Biochemist: What is the target, and where does the nanobody sit?

Structural biologist: It is a response regulator from Paracoccaceae bacteria. The site spans helices, strands and loops, with a hydrophobic patch flanked by aspartates. Every structure and outcome here comes from a structure prediction model, with nothing measured in a lab.

Biochemist: Here is the target: MKILVVEDNAIIGYDLVAMLEDWGYVAKGPLPSNEEALAEIAAFVPDAVILDIQLKGGVLSDPVADDLTRRGIPFLCLTGFDSDLYDQMPAFADVPHLEKPMGNEALRNAIQALLGSRCTCTAA

And the starting nanobody: QVQLQESGGGLVQAGGSLRLSCAASGTDLYYSISGWYRQAPGKERELVAGIRSGGRTDYADSVKGRFTISRDNAKNTVYLQMNSLKPEDTAVYYCAVRSGFRGRGLENMEYWGQGTQVTVSS

Co-folded model of the target and the binder:
Amino acid sequence: MKILVVEDNAIIGYDLVAMLEDWGYVAKGPLPSNEEALAEIAAFVPDAVILDIQLKGGVLSDPVADDLTRRGIPFLCLTGFDSDLYDQMPAFADVPHLEKPMGNEALRNAIQALLGSRCTCTAA
Amino acid sequence: QVQLQESGGGLVQAGGSLRLSCAASGTDLYYSISGWYRQAPGKERELVAGIRSGGRTDYADSVKGRFTISRDNAKNTVYLQMNSLKPEDTAVYYCAVRSGFRGRGLENMEYWGQGTQVTVSS
């Protein structure tokens, strides 16, 4: 399972990648911009994406969310302090959100649900 | 095995109210897109209301302002509050869900309940 992390905060992003690798996933990122994320989605072809809604400078990641929707790649969103401003936008409204700062257990549960959406095996 | 159980239907006079419930098992509605659909005899099944994983709601024009969809994640249940009911609201109401992770909105629902009858008398 290949997971892409789109996050402009390097500390948060590298922590996420480290946790995903510790759980046995192939992880890439953190990618801090829409342009880098879109290029890597095309090249890496991830199985799932963890997508921060707001990137550096207040730039929103709706171009990445729209591309993932178009490709049928499952994703979940990370939201900041002002999540109510953006979480109802069409690009983000369809998918689950996790509010930052989030606990490791909440993140683990969300990632398991995210990746379970692709597995049809013994998950019951 | 995802299962959806609707309840709360029945007979009501025009102008009255009903609350439909859809209890889900085998899936977590927090990570799902859920909706209520209805089908009157001889008609196509139509969307009534939907709630997305992020909480955004959508309504058919014919029910806006009268119906409210909501979700209780602790009970893993989605509701449809129906107010100011009209005879044209008479139908079998179905709960439907799908995974919310793919961003495809209210299309292509994966799991359906058995339906509950709502009858509105004039």

Numbering runs sequentially along each chain. What does Arg52 to Tyr do in the nanobody's CDR2?

Structural biologist: Arg52 lies against target Ala93 and forms a salt bridge with Asp94. Predicted binding is about unchanged, so the parent sequence, our best so far, stays. Tyr52 still touches Asp94, and although nanobody Ser53 and Gly105 lose their hydrogen bonds to it, Arg56 takes over the salt bridge, which may compensate.

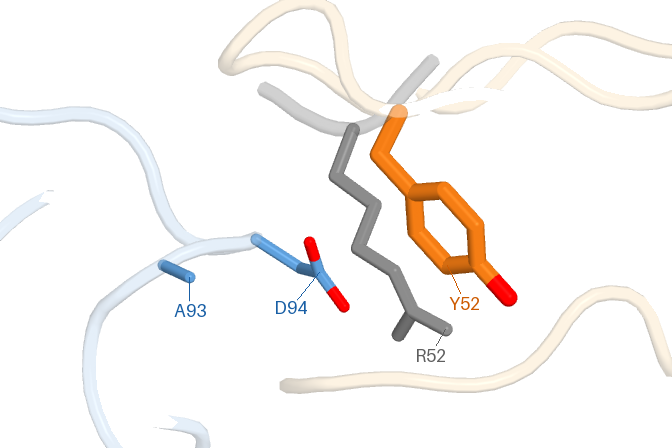
Arg52 to Tyr beside target Ala93 and Asp94, with the old side chain gray, the new one orange and target residues blue. Dashes in these pictures mark polar contacts in a single prediction; the description keeps to bonds found in a majority of the models.

Biochemist: What about Arg52 to Thr, Ser53 to Trp and Gly54 to Arg together?

Structural biologist: Arg52 pairs with target Asp94, Ser53 hydrogen-bonds to that residue's backbone and touches Val95 and Pro96, and Gly54's backbone bonds to Gln88. The modelled interface improves, and this becomes the parent sequence. Thr52 touches Asp94, whose salt bridge again passes to Arg56. Trp53 rests on target Pro96 and His97, while Arg54 pairs with Asp87 and hydrogen-bonds to His97. Both aromatic surface and charge pairing may help.

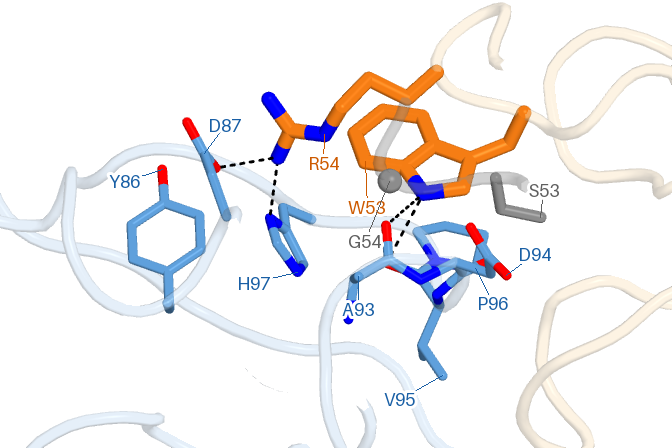
Ser53 to Trp and Gly54 to Arg near target Asp87, Pro96 and His97.

Biochemist: And Tyr31 to Trp with Ile33 to Thr, in CDR1?

Structural biologist: Tyr31 contacts target Pro96 and Ala113, and Ile33 grazes Asp94. The pair is predicted to boost binding and is carried forward. Trp31 reaches Ala110 as well, Thr33 has no lasting contact, and Arg54 gains a hydrogen bond to target Ala93's backbone. The larger ring plausibly covers the patch better, though neither mutation appears alone.

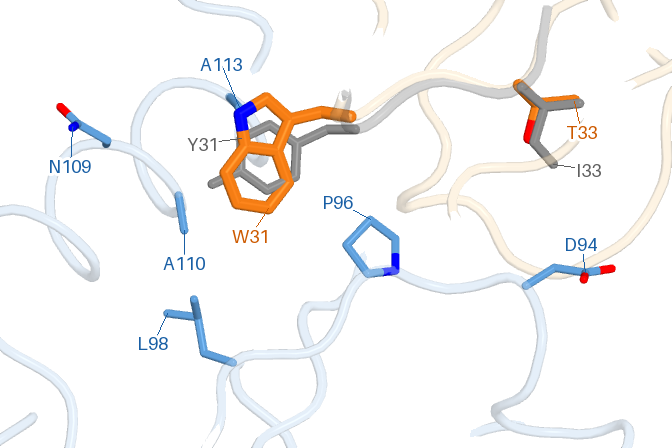
Tyr31 to Trp and Ile33 to Thr near target Asp94, Pro96, Ala110 and Ala113.

Biochemist: How about Arg56 to Lys with Phe101 to Val?

Structural biologist: Arg56 holds the Asp94 salt bridge. Phe101, in CDR3, nestles among target Pro74, Phe75, Leu76, Pro96, Ala113 and Leu114, with a backbone-to-backbone hydrogen bond to Phe75. Predicted binding is greatly reduced, and the model cannot place the nanobody reliably. Valine may be too small for that patch, but the lysine could contribute.

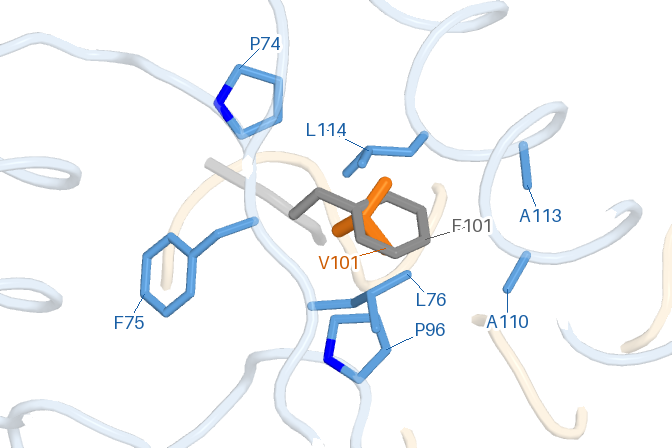
Phe101 to Val among target Pro74, Leu76, Pro96 and Leu114.

Biochemist: What happens with Trp53 to Ile and Arg104 to Leu?

Structural biologist: Trp53 lies along target Val95, Pro96 and His97, and CDR3's Arg104 against Pro90 and Asp94. These mutations are predicted to destabilize the complex severely. No dependable arrangement emerges, so I cannot say whether losing the ring or the charge matters more.

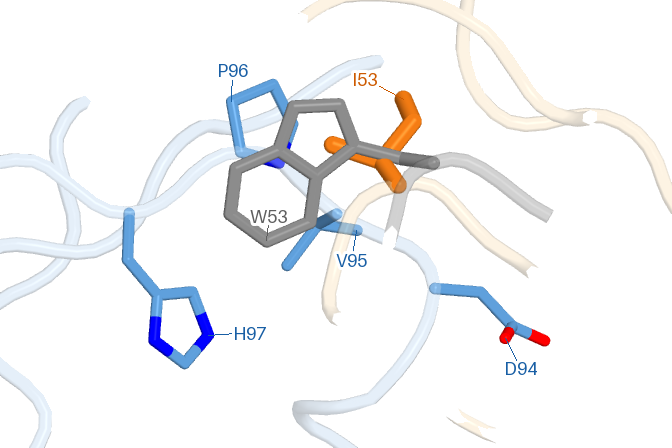
Trp53 to Ile beside target Val95, Pro96 and His97.

Biochemist: And Arg54 to Tyr with Arg102 to Leu?

Structural biologist: Arg54 pairs with target Asp87 and hydrogen-bonds to Ala93 and His97, while Arg102, in CDR3, touches Pro74. The modelled interface deteriorates. Tyr54 still meets Asp87 and His97, and Leu102 meets Pro74, but position 54's salt bridge and hydrogen bonds are gone, which probably accounts for some of the loss.

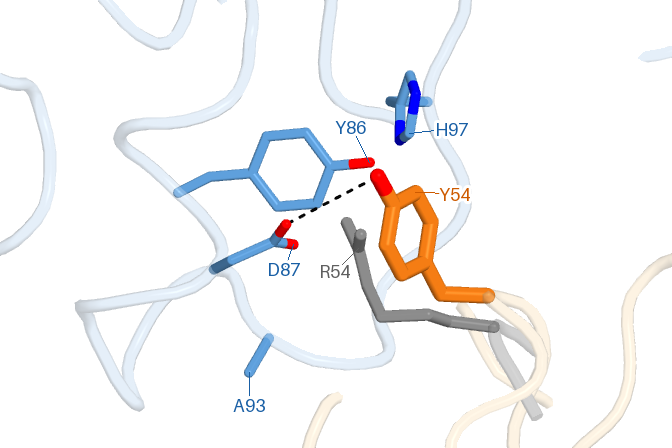
Arg54 to Tyr near target Asp87, Ala93 and His97.

Biochemist: What does Arg56 to Tyr do alone?

Structural biologist: It replaces the charged partner of target Asp94. By the model, this mutant is far less likely to bind. Tyr56 hydrogen-bonds to target Gln88, Trp53 and Arg102 gain contacts, and Arg54 loses its bond to Ala93. Unlike with Arg52, nothing takes over the salt bridge, suggesting that Asp94 needs a positive partner.

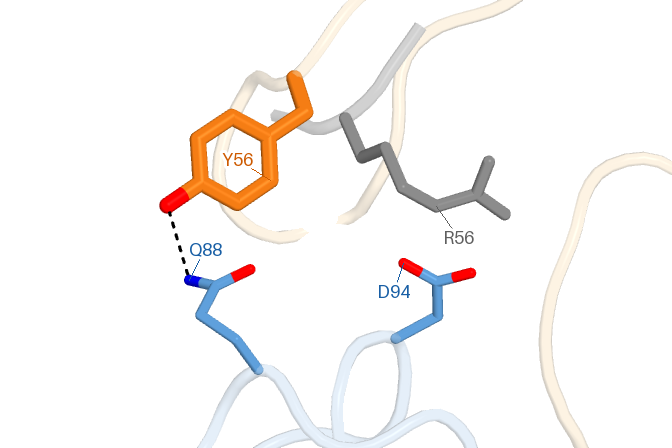
Arg56 to Tyr near target Gln88 and Asp94.

Biochemist: And Arg54 to His?

Structural biologist: That arginine engages target Asp87, Ala93 and His97. The mutation is predicted to diminish binding. Like tyrosine, histidine touches Asp87 and His97 without the polar bonds, probably because it is shorter than arginine and mostly neutral.

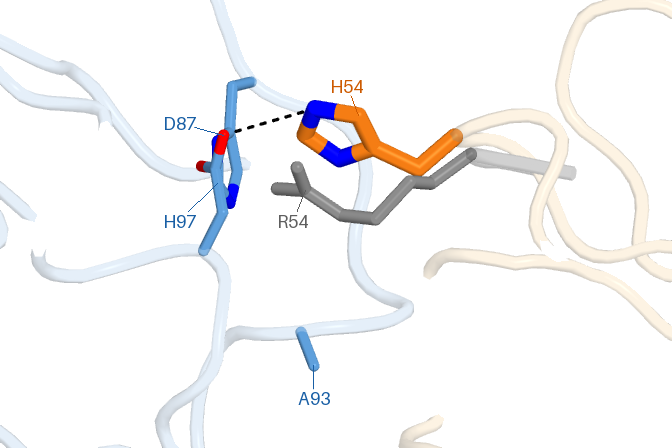
Arg54 to His beside target Asp87, Ala93 and His97.

Biochemist: What about Gly103 to Ile, in CDR3?

Structural biologist: Gly103 only brushes target Thr69, Phe75 and Val95. Predicted binding is sharply reduced, with no trustworthy placement. A branched side chain may not fit there, or the loop may need glycine's backbone freedom.

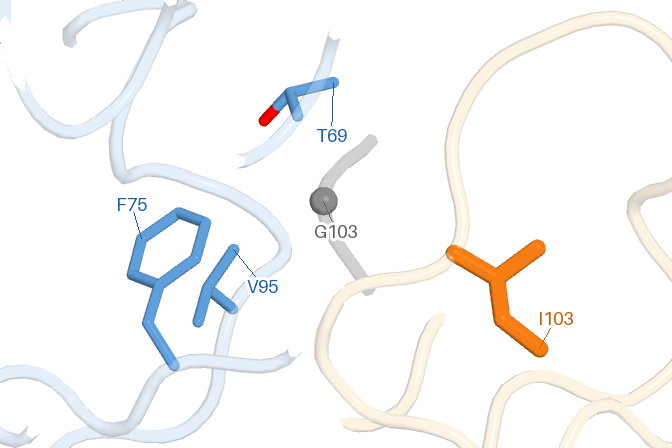
Gly103 to Ile, overlaid on the parent's pose, near target Thr69, Phe75 and Val95.

Biochemist: And Leu106 to Phe, in the same loop?

Structural biologist: Leu106 has no persistent contact with the target. The modelled interface improves greatly, making this the parent sequence. Phe106 has none either, but nanobody Arg104 gains a salt bridge with target Asp66. The ring might reposition or steady CDR3, though the contacts do not show how.

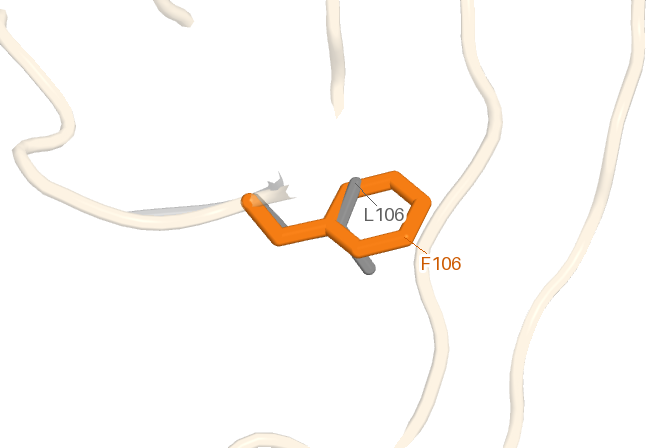
Leu106 to Phe, with no target residue close enough to draw.

Biochemist: What of Gly26 to His, Gly100 to Ile and Arg104 to Asn?

Structural biologist: Gly26, in CDR1, makes no regular contact, and CDR3's Gly100 skims target Asp94, Val95 and Pro96. Arg104 now pairs with Asp66 while touching Pro90 and Asp94. The combination is predicted to destabilize the complex strongly, leaving its geometry uncertain. Crowding at position 100 or the lost charge could explain it, but the effects cannot be separated.

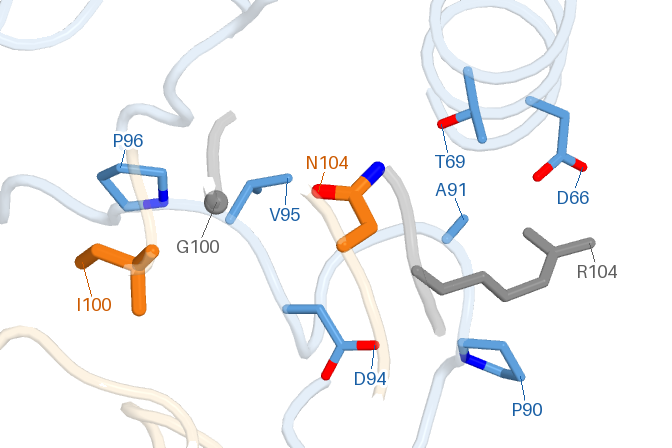
Arg104 to Asn and Gly100 to Ile near target Asp66, Pro90, Asp94 and Pro96.

Biochemist: How does Phe101 to Asp fare?

Structural biologist: Phe101 occupies the hydrophobic patch around target Leu76 and Leu114. The model finds this mutant much less likely to bind and gives it no reliable position. Trading a large ring for a charge in nonpolar surroundings is probably very costly.

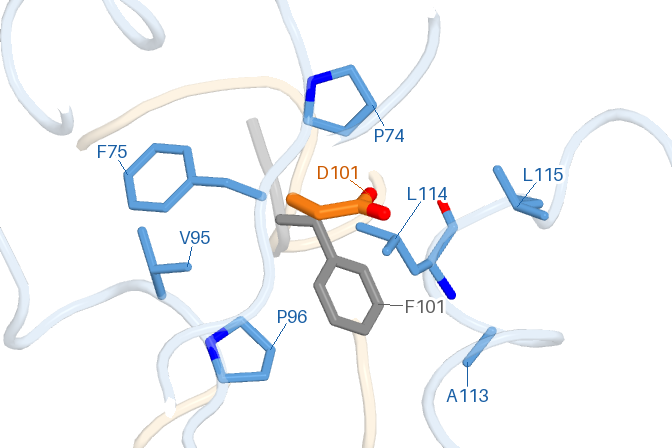
Phe101 to Asp, overlaid on the parent's pose, near target Pro74, Phe75, Pro96 and Leu114.

Biochemist: And Trp31 to Val with Phe101 to Leu?

Structural biologist: Both rings meet target Pro96 and Ala113, with Trp31 extending to Ala110 and Phe101 across the rest of the patch. Predicted binding is heavily reduced, and no convincing complex forms in the model. Both replacements are hydrophobic, so size or aromatic shape seems to matter at one position or both.

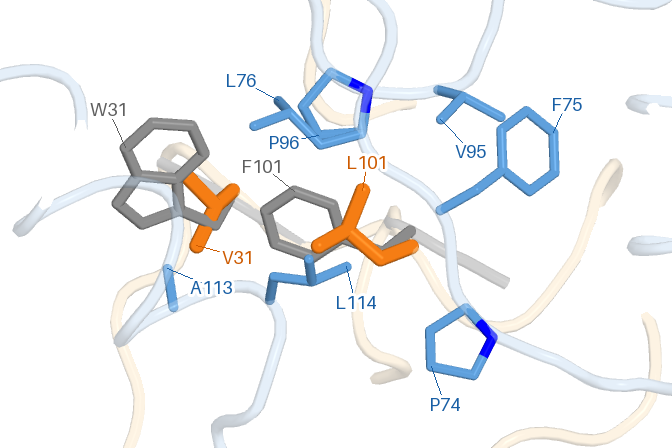
Phe101 to Leu and Trp31 to Val, overlaid on the parent's pose, near target Leu76, Pro96 and Ala113.

Biochemist: What does Arg102 to Lys do?

Structural biologist: In this parent sequence, Arg102 leans on target Pro74 and hydrogen-bonds to Gly72's backbone. Predicted binding is essentially unchanged, so arginine stays. Lysine keeps the Pro74 contact and bonds to target Ser117's backbone instead, apparently an even trade.

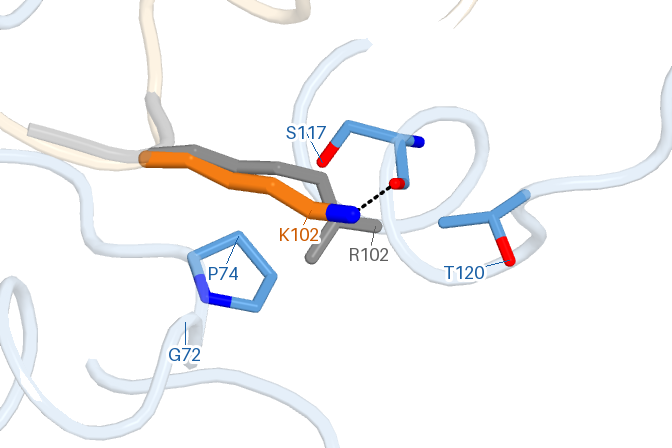
Arg102 to Lys near target Gly72, Pro74 and Ser117.

Biochemist: And Arg102 to Ser?

Structural biologist: Starting from the same Gly72 and Pro74 contacts, the modelled interface deteriorates. Serine keeps no stable contact, and nanobody Arg104 loses its salt bridge with Asp66. Serine is probably too short to reach the target.

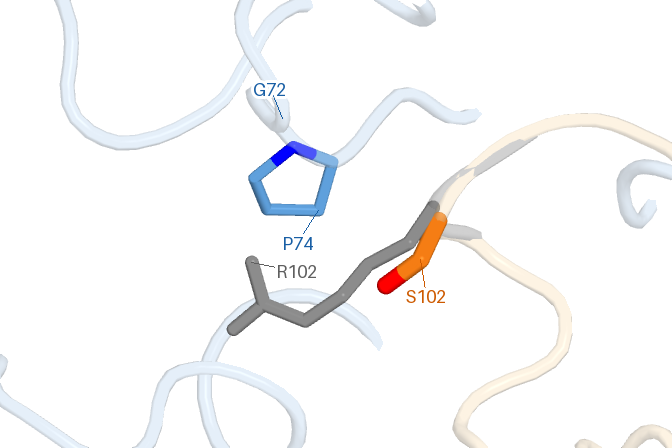
Arg102 to Ser beside target Gly72 and Pro74.

Biochemist: What about Arg56 to Gly, Phe101 to Thr and Arg104 to Tyr?

Structural biologist: The arginines pair with target Asp94 and Asp66, respectively, and Phe101 fills the hydrophobic patch. Together these mutations are predicted to diminish binding drastically, and the nanobody's position is unresolved. Losing charge pairs and the central ring at once is the likely cause, though each one's share is unknown.

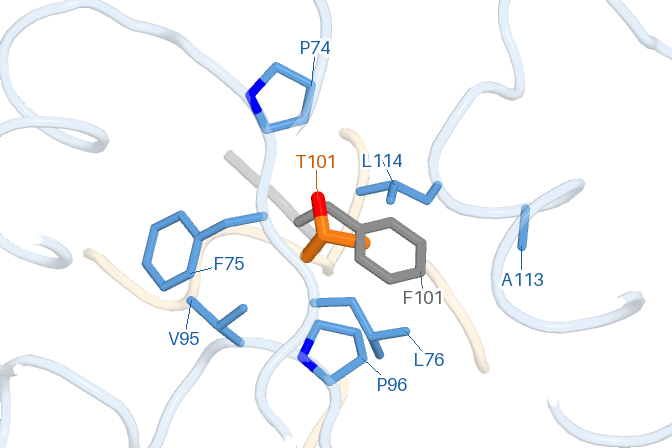
Phe101 to Thr, overlaid on the parent's pose, near target Pro74, Leu76, Pro96 and Leu114.

Biochemist: Which design comes out best overall?

Structural biologist: The one combining Tyr31 to Trp, Ile33 to Thr, Arg52 to Thr, Ser53 to Trp, Gly54 to Arg and Leu106 to Phe. Its interface is confidently modelled, and predicted binding is greatly improved over the start.

Its sequence is: QVQLQESGGGLVQAGGSLRLSCAASGTDLYWSTSGWYRQAPGKERELVAGITWRGRTDYADSVKGRFTISRDNAKNTVYLQMNSLKPEDTAVYYCAVRSGFRGRGFENMEYWGQGTQVTVSS

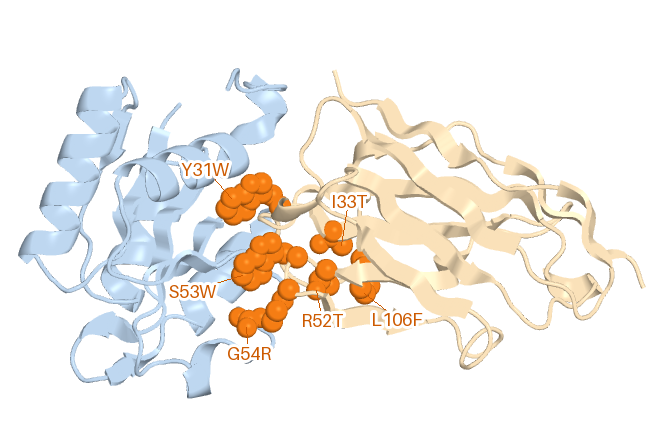
The final complex, with the target pale blue, the nanobody pale orange and side chains that differ from the start as orange spheres.

Biochemist: So what does this target want from a binder?

Structural biologist: The predictions favor large aromatics over the nonpolar surface: Phe101 in the patch around target Leu76 and Leu114, backbone-bonded to Phe75, with Trp31 and Trp53 around target Pro96. The case for each tryptophan rests on combined mutations. At the rim, they favor arginines at binder positions 54, 56 and 104, facing target Asp87, Asp94 and Asp66, although position 104 is never changed alone. Arginine or lysine suits position 102, and phenylalanine at 106 appears to help indirectly. They argue against shrinking the aromatics, putting a negative charge at 101, removing the aspartates' positive partners, or adding bulk at Gly103 and possibly Gly100.